The target is ORF060, a protein from Bacilli, or possibly one domain of it: MDTNKLKSKLVYNKIDPSTLLDSLKEKGINISKSSYYKRMRGEVEFSLSEIRSIADILELTPEEIMDIFFN

The starting design is an antibody Fv with a heavy and a light variable domain: VH: QVQLQQSGPGLVKPSQTLSLTCAISGDSITSKGSWWNWIRQSPSRGLEWLGRISYFKRRGNDYALSVKSRITINPDTSKNQFSLQLNSVTPEDTAVYYCARESVSYRWAIDIWGQGTLVTVSS VL: DIQMTQSPSSLSASVGDRVTITCRASQTVIKLLAWYQQKPGKAPKLLIYAAKKLQSGVPSRFSGSGSGTDFTLTISSLQPEDFATYYCQQLIDIFTFGQGTKVEIK

Folding the sequences together gives this model.
């Protein structure tokens, strides 16, 4: 995962981690803050459902999805 | 034009292994942004997703919980094909089986389906 | 699992009718929803992805709408080739399909 590119998308959209996690929770995806930071450190991979929901929230293009999550 | 061509036996005895192959033309099994799926359809269960793979990996194989203990999906990059193996079949596994391409370009919708193979599980 | 429930299970309509099919998810699927058309003896065909985006080559009389848990497929003026079974599918987690809606000639 390209963590820096994901962070850049979050910053560009003015979305902090708690806002992202709240949006994911609204979509039925529950990730604690500690679990989120494990994913951002590369210790745990995002699941497909998590990736798809993040892609929807951030309106990622197919290229961005592949560059961020499937490099 | 991308096409998926299925092959395999249409009759399988109970307790044996169901085995199907999907040949890909007009695209590569190693294509980034594609997941290769097996889906089946029966009157009792309708359309039922069985599992997916991708060659670019990281996500590995995902299998439906209902078949996870019995299913294997394998790529064959030299033949540009992927296969389905379903062990220990029962008459409940009687269905039309489809291979299918899932594409990130269509937000992971299934944009290409194989022709379908009726597999009957019977003595 | 996210359950997908279609309504109605079948309907009868005449050529030129406006047809509406609904799909309800047991929990939100955001915009990750697809619609498929299937004719007897044939594989399903993708009509709509991302809830409302038309697949290439699909006539503009087909449209999709909806948000969260409730989605609609509309055929604005039914044509003879549109008599088929229609399925919705959610794509947020493990894939699940609606039970189908059969559109028959009146």
């Amino acid at each position: 995962m390209d963590t820096n590119k994901l962070k850049s998308k979050l910053v560009y959209n003015k979305i902090d981690p708690s806002t992202l996690l709240d949006s994911l929770k609204e979509k039925g995806i529950n990730i604690s803050k500690s679990s989120y930071y494990k994913r951002m450190r590369g210790e745990v991979e995002f699941s497909l459902s998590e990736i798809r929901s993040i892609a929807d929230i951030l309106e990622l293009t197919p290229e961005e999805i592949m560059d961020i999550f499937f490099n | 034009q991308v096409q998926l061509q299925q092959s395999g036996p249409g009759l399988v005895k109970p307790s044996q292994t169901l085995s199907l192959t999907c040949a890909i033309s007009g695209d590569s099994i190693t294509s980034k942004g594609s997941w290769w799926n097996w889906i089946r359809q029966s009157p009792s269960r309708g359309l039922e997703w069985l599992g997916r793979i991708s060659y670019f990996k990281r996500r590995g194989n995902d299998y439906a919980l209902s078949v996870k203990s019995r299913i294997t999906i394998n790529p064959d990059t030299s033949k540009n094909q992927f296969s389905l193996q379903l062990n220990s079949v029962t008459p409940e596994d009687t269905a039309v089986y489809y291979c299918a391409r899932e594409s990130v370009s269509y937000r992971w919708a299934i944009d290409i389906w194989g022709q379908g193979t009726l597999v009957t599980v019977s003595s | 699992d996210i359950q997908m429930t279609q309504s109605p299970s079948s309907l009868s309509a005449s050529v030129g009718d406006r047809v509406t099919i609904t799909c309800r998810a047991s929990q939100t699927v955001i915009k990750l929803l697809a619609w498929y058309q299937q004719k007897p003896g044939k594989a399903p065909k993708l009509l709509i992805y991302a809830a409302k985006k038309l697949q290439s080559g699909v006539p503009s009389r087909f449209s999709g709408s909806g948000s969260g848990t409730d989605f609609t497929l509309t055929i604005s003026s039914l044509q003879p080739e549109d008599f088929a079974t229609y399925y919705c599918q959610q794509l947020i987690d493990i894939f699940t399909f609606g039970q189908g809606t059969k559109v028959e000639i009146k």

Residues are numbered sequentially along each chain as shown, not by an antibody scheme. The site on the target is largely helical and has two chemical faces. One is hydrophobic and comprises Leu48, Pro62, Ile65, Met66 and the loop residue Phe70; the heavy chain covers it, chiefly with Trp35, Phe56, Val104 and Trp108. The other is polar and comprises target Lys27, Ser53 and Asp56, which meet CDR-L1. Both chains converge on target Arg52, which forms a salt bridge with heavy Glu102. All structures and binding changes described here are computed predictions, not measurements.

The first trial places F95Y on the light chain, and predicted binding falls far below that of the starting design. Light Phe95, in CDR-L3, lies against target Arg52, whereas the tyrosine variant cannot be placed on the target with confidence. The added hydroxyl may lack room or a hydrogen-bonding partner, although no reliable structure is available to confirm this.

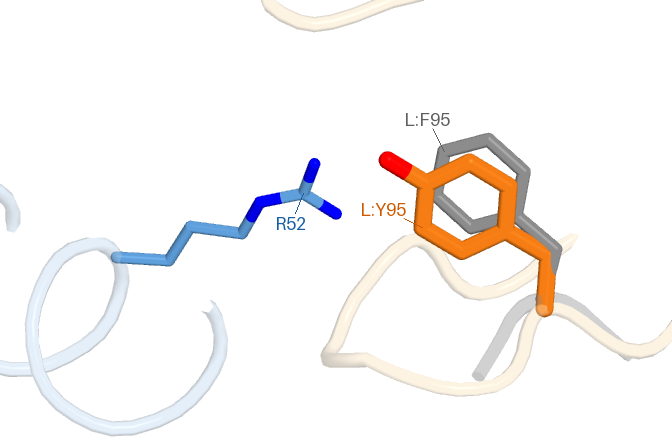
Light F95Y overlaid on the earlier pose beside target Arg52, with the old side chain gray, the new one orange and the target blue. Only one of the repeated predictions is pictured each time, with dashes for its possible hydrogen bonds; the text goes by what most predictions agree on, which may be fewer bonds.

Should heavy F56I be made, as in the second trial, recognition of the target is expected to deteriorate sharply. Heavy Phe56, in CDR-H2, rests on target Met66 and Phe70, and with isoleucine no dependable complex emerges. Isoleucine is still hydrophobic, but its short, branched shape is probably a poor substitute for a flat ring against a methionine and another ring.

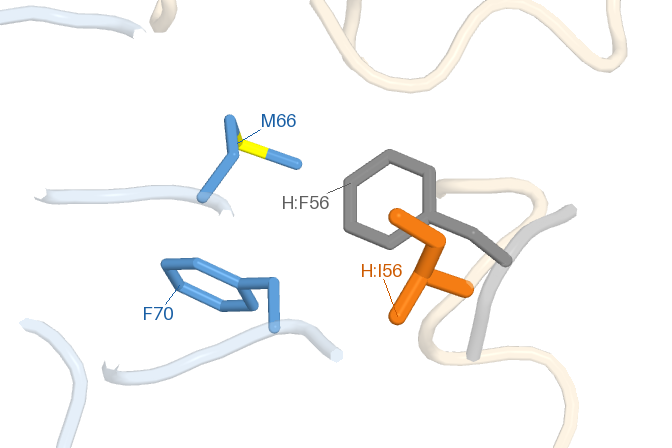
Heavy F56I overlaid on the earlier pose, with target Met66 and Phe70.

The predicted consequence of heavy F56L, in the third trial, is greatly weakened binding. Leucine branches at the same carbon as phenylalanine and mimics it more closely, yet the packing against target Met66 and Phe70 again gives way to an uncertain pose. Together, the two aliphatic swaps suggest that hydrophobicity alone is insufficient here.

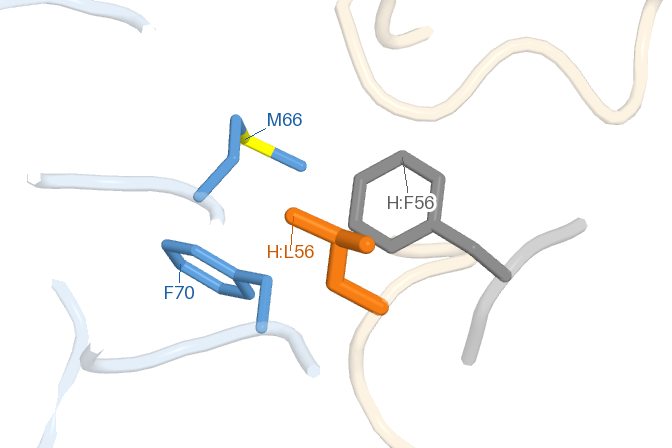
Heavy F56L set onto the earlier pose, next to target Met66 and Phe70.

The fourth trial, heavy E102Q + heavy R107D + light L32D + light L91Y, is predicted to be highly detrimental to binding. Three of the original residues engage target Arg52: heavy Glu102 by its salt bridge, light Leu32 by packing, and light Leu91 by a hydrogen bond from its backbone. Heavy Arg107 bonds to the backbone of target Leu60. The variant has no trustworthy pose. Disturbing the arginine's surroundings is a plausible cause, but no single swap can be blamed.

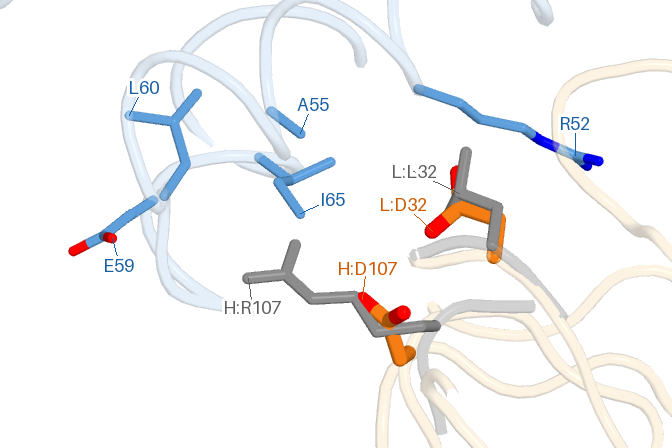
Heavy R107D and light L32D on the earlier pose, with target Arg52, Ala55, Glu59, Leu60 and Ile65.

In the heavy F56Q variant of the fifth trial, the modelled interaction is much weaker. A flexible, polar amide replaces the ring that covers target Met66 and Phe70, and the binding mode becomes uncertain. An amide is costly to strip of water, and these nonpolar neighbours presumably offer it little in return.

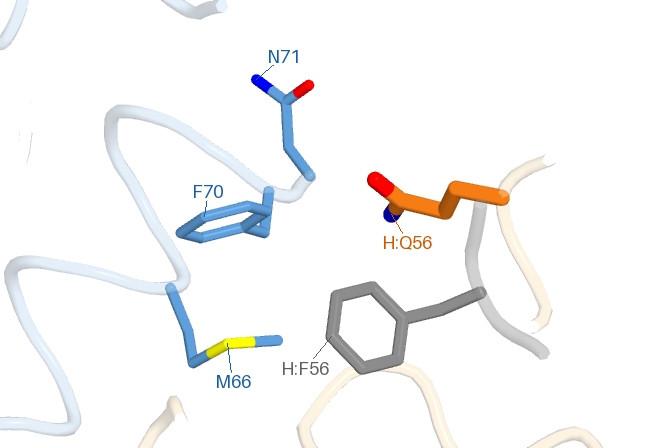
Heavy F56Q with target Met66, Phe70 and Asn71.

According to the model, heavy R107K, the sixth trial, probably impairs recognition severely. The arginine, in CDR-H3, donates a hydrogen bond to the backbone of target Leu60, while the lysine variant finds no convincing placement. Since both residues are cationic, the difference may lie in arginine's longer reach or its flat end group.

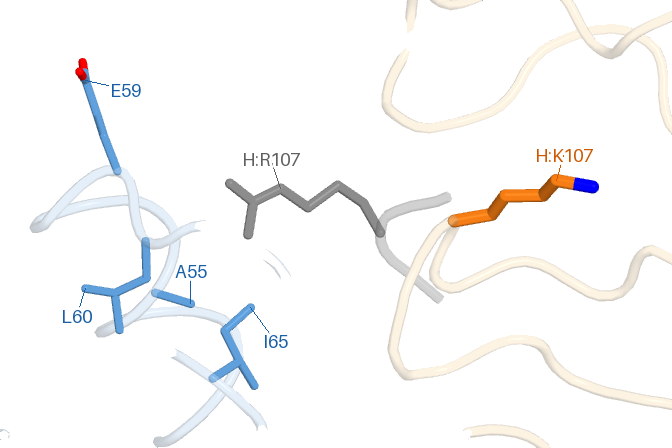
Heavy R107K among target Ala55, Glu59, Leu60 and Ile65.

The seventh trial puts F56W + R58N + V104I + W108T on the heavy chain, and predicted binding drops steeply. Beforehand, heavy Phe56 covers target Met66 and Phe70, heavy Val104 sits among target Pro62, Ile65 and Met66, and heavy Trp108 spans target Arg52 and Ile65; heavy Arg58 only grazes target Glu45. Enlarging two packing residues while shrinking a third may spoil the fit to the hydrophobic face, but the new pose is unreliable and the effects cannot be separated.

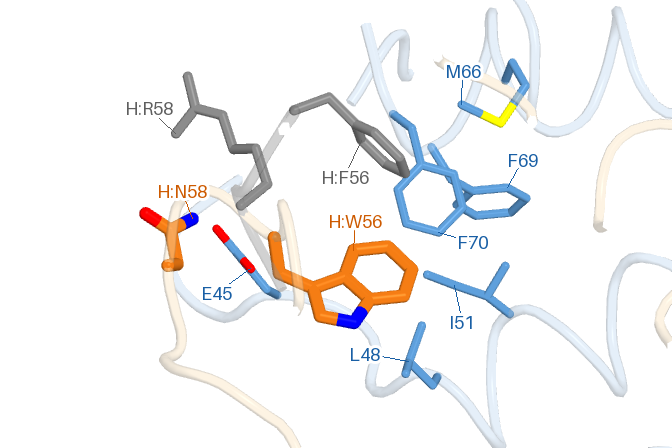
Heavy F56W and R58N on the earlier pose, near target Glu45, Leu48, Met66 and Phe70.

If heavy W108Q is made alone, as in the eighth trial, recognition is expected to worsen greatly. The indole offers a broad surface to target Ile65 and Arg52, and aromatic faces generally suit arginine's flat cation. Glutamine supplies neither the area nor the ring, which may be why no well-defined complex results. The starting design remains the best design so far.

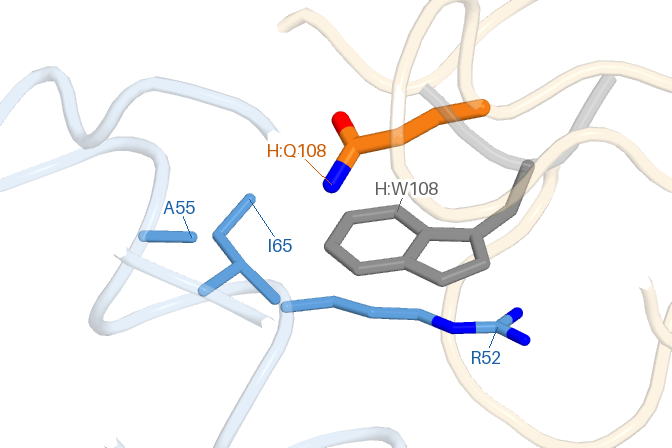
Heavy W108Q laid over the earlier pose, with target Arg52, Ala55 and Ile65.

The computed consequence of light I30L, the ninth trial, is greatly strengthened binding. In CDR-L1, leucine touches the same target residues as isoleucine: Lys27, Ser53 and Asp56. The differences appear nearby, where light Lys31 gains packing against target Asp56, light Ile92 reaches target Ser49, and light Phe95 leaves target Arg52. Moving the branch point away from the backbone may let the light chain settle better, though the contacts hardly explain so large a gain. The swap is carried forward.

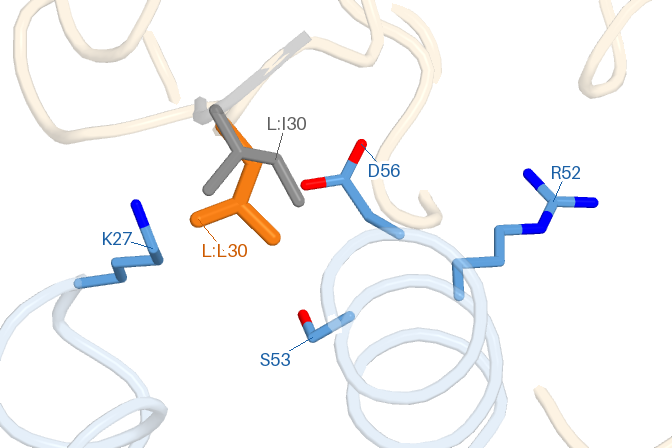
Light I30L with target Lys27, Arg52, Ser53 and Asp56.

The tenth trial, heavy W35F, is predicted to be neutral relative to the best design so far. The smaller CDR-H1 ring keeps the contact with target Phe70 and adds target Leu48, while heavy Phe56 loses target Met66. These changes may offset each other, and either aromatic seems acceptable. Tryptophan is retained.

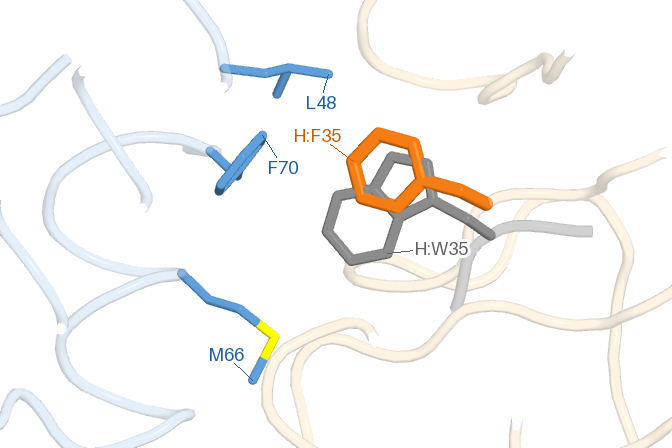
Heavy W35F beside target Leu48, Met66 and Phe70.

In the eleventh trial, with heavy E102Y + light T28Q + light L30S + light I92T, the predicted interaction is far weaker. The swaps remove the acidic partner of target Arg52, shrink the leucine lying across target Lys27, Ser53 and Asp56, and alter light Thr28 and Ile92, which touch target Lys27 and Ser49 respectively. No credible pose remains. The lost charge and lost leucine are reasonable suspects, but neither is isolated.

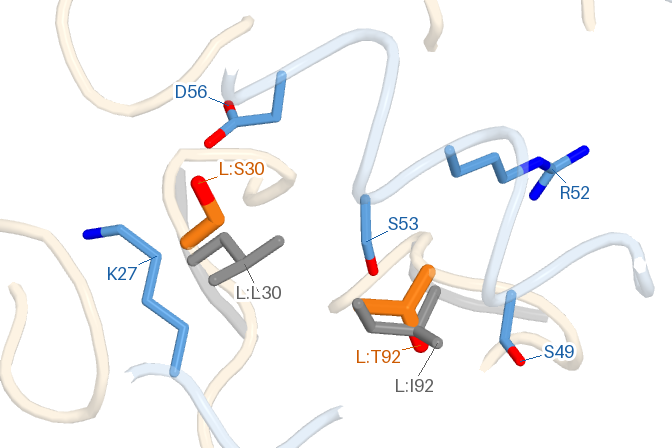
Light I92T and L30S on the earlier pose, with target Lys27, Ser49, Arg52, Ser53 and Asp56.

By the model's estimate, light I92S, the twelfth trial, probably leaves recognition intact. This CDR-L3 position trades packing on target Ser49 for a hydrogen bond to target Lys27 and another from its own backbone to Ser49. Light Gln27 and Asp93 also gain hydrogen bonds, and heavy Trp108 reaches target Ala55. New polar contacts may do little more than replace bonds to water, which would explain the flat result. The variant is not adopted.

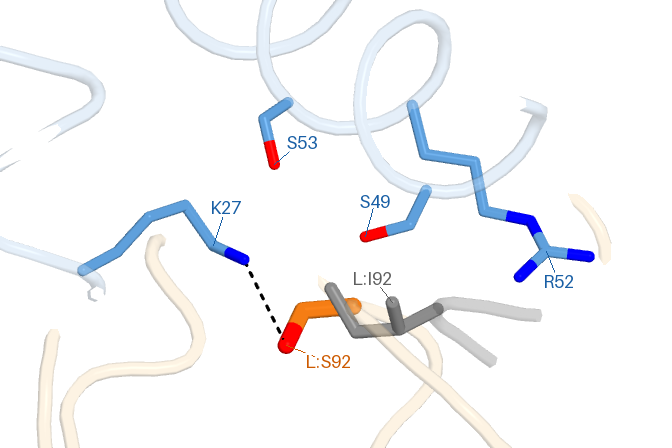
Light I92S with target Lys27, Ser49, Arg52 and Ser53.

The thirteenth trial introduces K32R + G33I + R59Y + E102K on the heavy chain, and predicted binding is far below that of the best design so far. Heavy Lys32 originally leans on target Met66, which heavy Gly33 just brushes. Heavy Arg59 lies along target Glu45, Ile51 and Phe70 and bonds to the backbone of Phe69. E102K puts a positive charge where target Arg52 has its acidic partner, so repulsion is plausible, but the pose is undetermined and the other swaps may contribute.

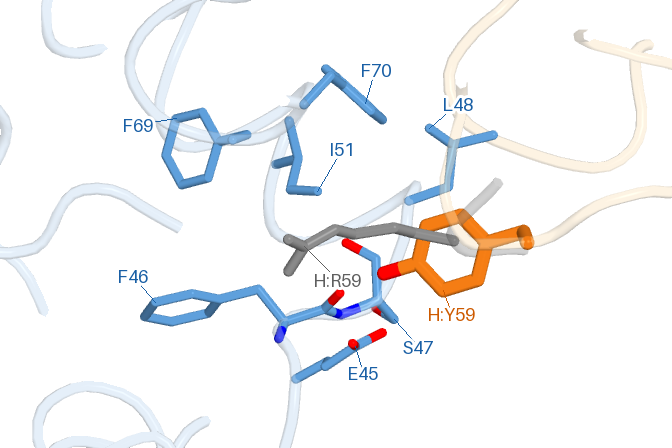
Heavy R59Y on the earlier pose, near target Glu45, Leu48, Ile51, Phe69 and Phe70.

Should light L91V be made, as in the fourteenth trial, recognition is predicted to improve. Valine keeps the hydrogen bond to target Arg52, which comes from the CDR-L3 backbone. Elsewhere packing is only lost: heavy Lys32 from target Met66, heavy Arg59 from target Glu45, and light Thr28 from target Lys27. The contacts do not explain the gain, which may reflect an indirect effect on loop shape. Valine is carried forward.

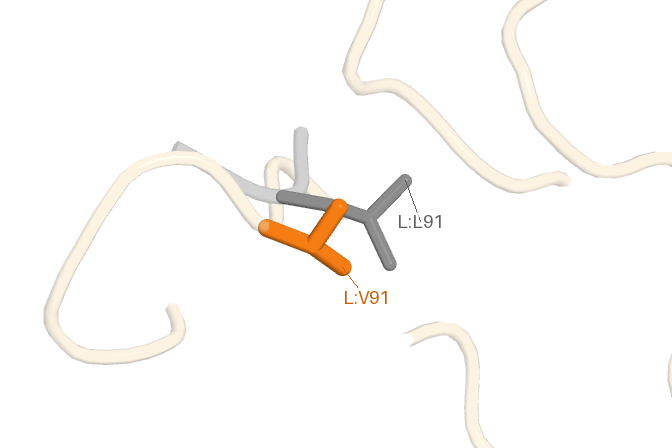
Light L91V, with no target residue near enough to be drawn.

The modelled consequence of light L30M, the fifteenth trial, is weakened binding. Leucine by now touches target Ile29 as well as Lys27, Ser53 and Asp56, and methionine keeps all but Ile29. Light Thr28 also loses its hold on target Lys27, Gly28 and Ile29, and gains at heavy Arg59, including a salt bridge to target Glu45, do not compensate. With isoleucine also inferior, the position seems to prefer leucine's particular shape, and leucine stays.

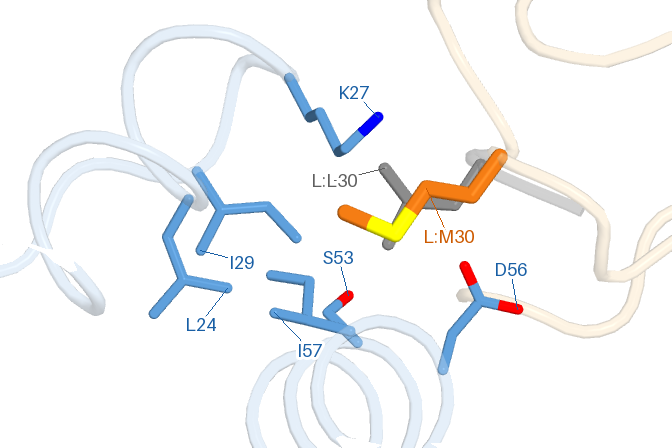
Light L30M among target Leu24, Lys27, Ile29, Ser53, Asp56 and Ile57.

The sixteenth trial, heavy S54W + heavy R107Y + light K31R + light I92S, is predicted to benefit binding. Heavy Ser54 has no stable contact, whereas tryptophan reaches target Leu48. Heavy Tyr107 preserves arginine's bond to the backbone of target Leu60 and adds packing on target Pro62 and Ile65, suggesting that a long, flat hydrogen-bond donor matters more there than charge.

On the polar face, light Arg31 keeps lysine's packing and salt bridge with target Asp56, bonds to that residue's backbone, and also pairs with target Glu59. Light Ser92 replaces glancing contacts with a hydrogen bond to target Lys27. Heavy Lys57 gains target Phe70, while light Thr28 exchanges its earlier contacts for packing on target Lys27. No swap can be credited alone, and I92S by itself is neutral in an earlier background. All four are carried forward.

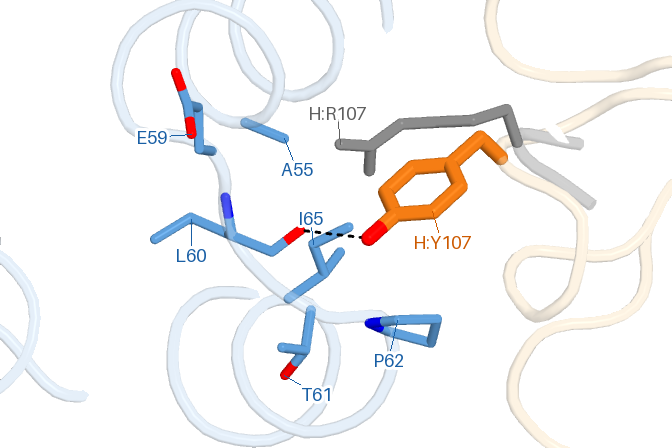
Heavy R107Y with target Ala55, Glu59, Leu60, Thr61, Pro62 and Ile65.

In the heavy R58V variant of the seventeenth trial, the computed interaction is preserved. The CDR-H2 arginine now packs and forms a salt bridge with target Glu45, which valine scarcely reaches. That ion pair apparently contributes little, perhaps because water solvates the separated charges about as well. The best design so far keeps arginine.

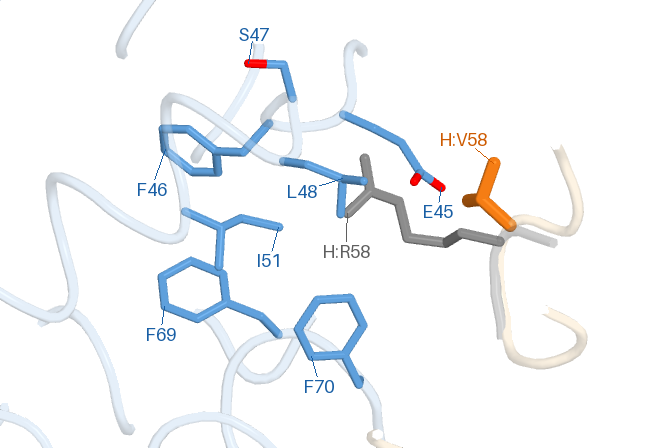
Heavy R58V near target Glu45, Phe46, Leu48, Ile51 and Phe70.

The model indicates that heavy K57V, the eighteenth trial, probably leaves recognition unchanged. Valine maintains this CDR-H2 position's contact with target Phe70 but gives up lysine's hydrogen bond to the backbone of target Asn71. That residue ends the target sequence and may be too mobile to provide an anchor. Lysine is retained.

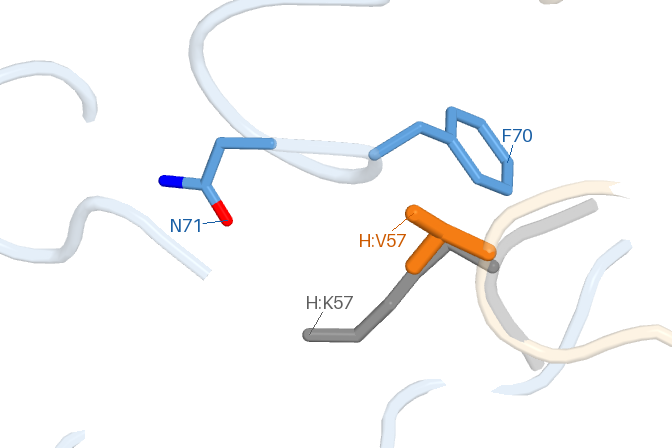
Heavy K57V beside target Phe70 and Asn71.

The best design overall is therefore that of the sixteenth trial. It carries heavy S54W + R107Y and light I30L + K31R + L91V + I92S, has a confidently modelled interface, and is predicted to bind far better than the starting design.

Its sequence is: VH: QVQLQQSGPGLVKPSQTLSLTCAISGDSITSKGSWWNWIRQSPSRGLEWLGRIWYFKRRGNDYALSVKSRITINPDTSKNQFSLQLNSVTPEDTAVYYCARESVSYYWAIDIWGQGTLVTVSS VL: DIQMTQSPSSLSASVGDRVTITCRASQTVLRLLAWYQQKPGKAPKLLIYAAKKLQSGVPSRFSGSGSGTDFTLTISSLQPEDFATYYCQQVSDIFTFGQGTKVEIK

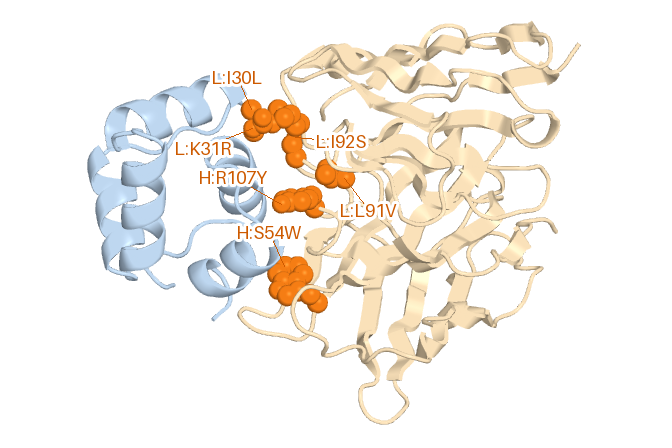
The whole final complex, with the target pale blue, the binder pale orange and side chains that differ from the start as orange spheres.

Taken together, the predictions favor aromatic coverage of the target's hydrophobic face. The clearest cases are heavy Phe56 against target Met66 and Phe70, and heavy Trp108 against target Arg52 and Ile65; heavy position 35 accepts either tryptophan or phenylalanine. Heavy Trp54 and Tyr107 extend this coverage alongside heavy Val104, although their support comes from a combined trial. Around target Arg52, the favored designs keep heavy Glu102 and a backbone hydrogen bond from light position 91, where valine outperforms leucine. On the polar face, the predictions favor leucine at light position 30, with a basic residue at light position 31 facing target Asp56.

They disfavor aliphatic or amide side chains at heavy position 56, lysine at heavy 107, glutamine at heavy 108, tyrosine at light 95, and isoleucine or methionine at light 30. Every variant lacking heavy Glu102 also fares badly, though always with other swaps present. By contrast, the polar contacts of heavy Lys57 and Arg58 can each be given up at little predicted cost, so this target appears to reward a close fit of side-chain shape more than additional polar bonds at the edge of the site.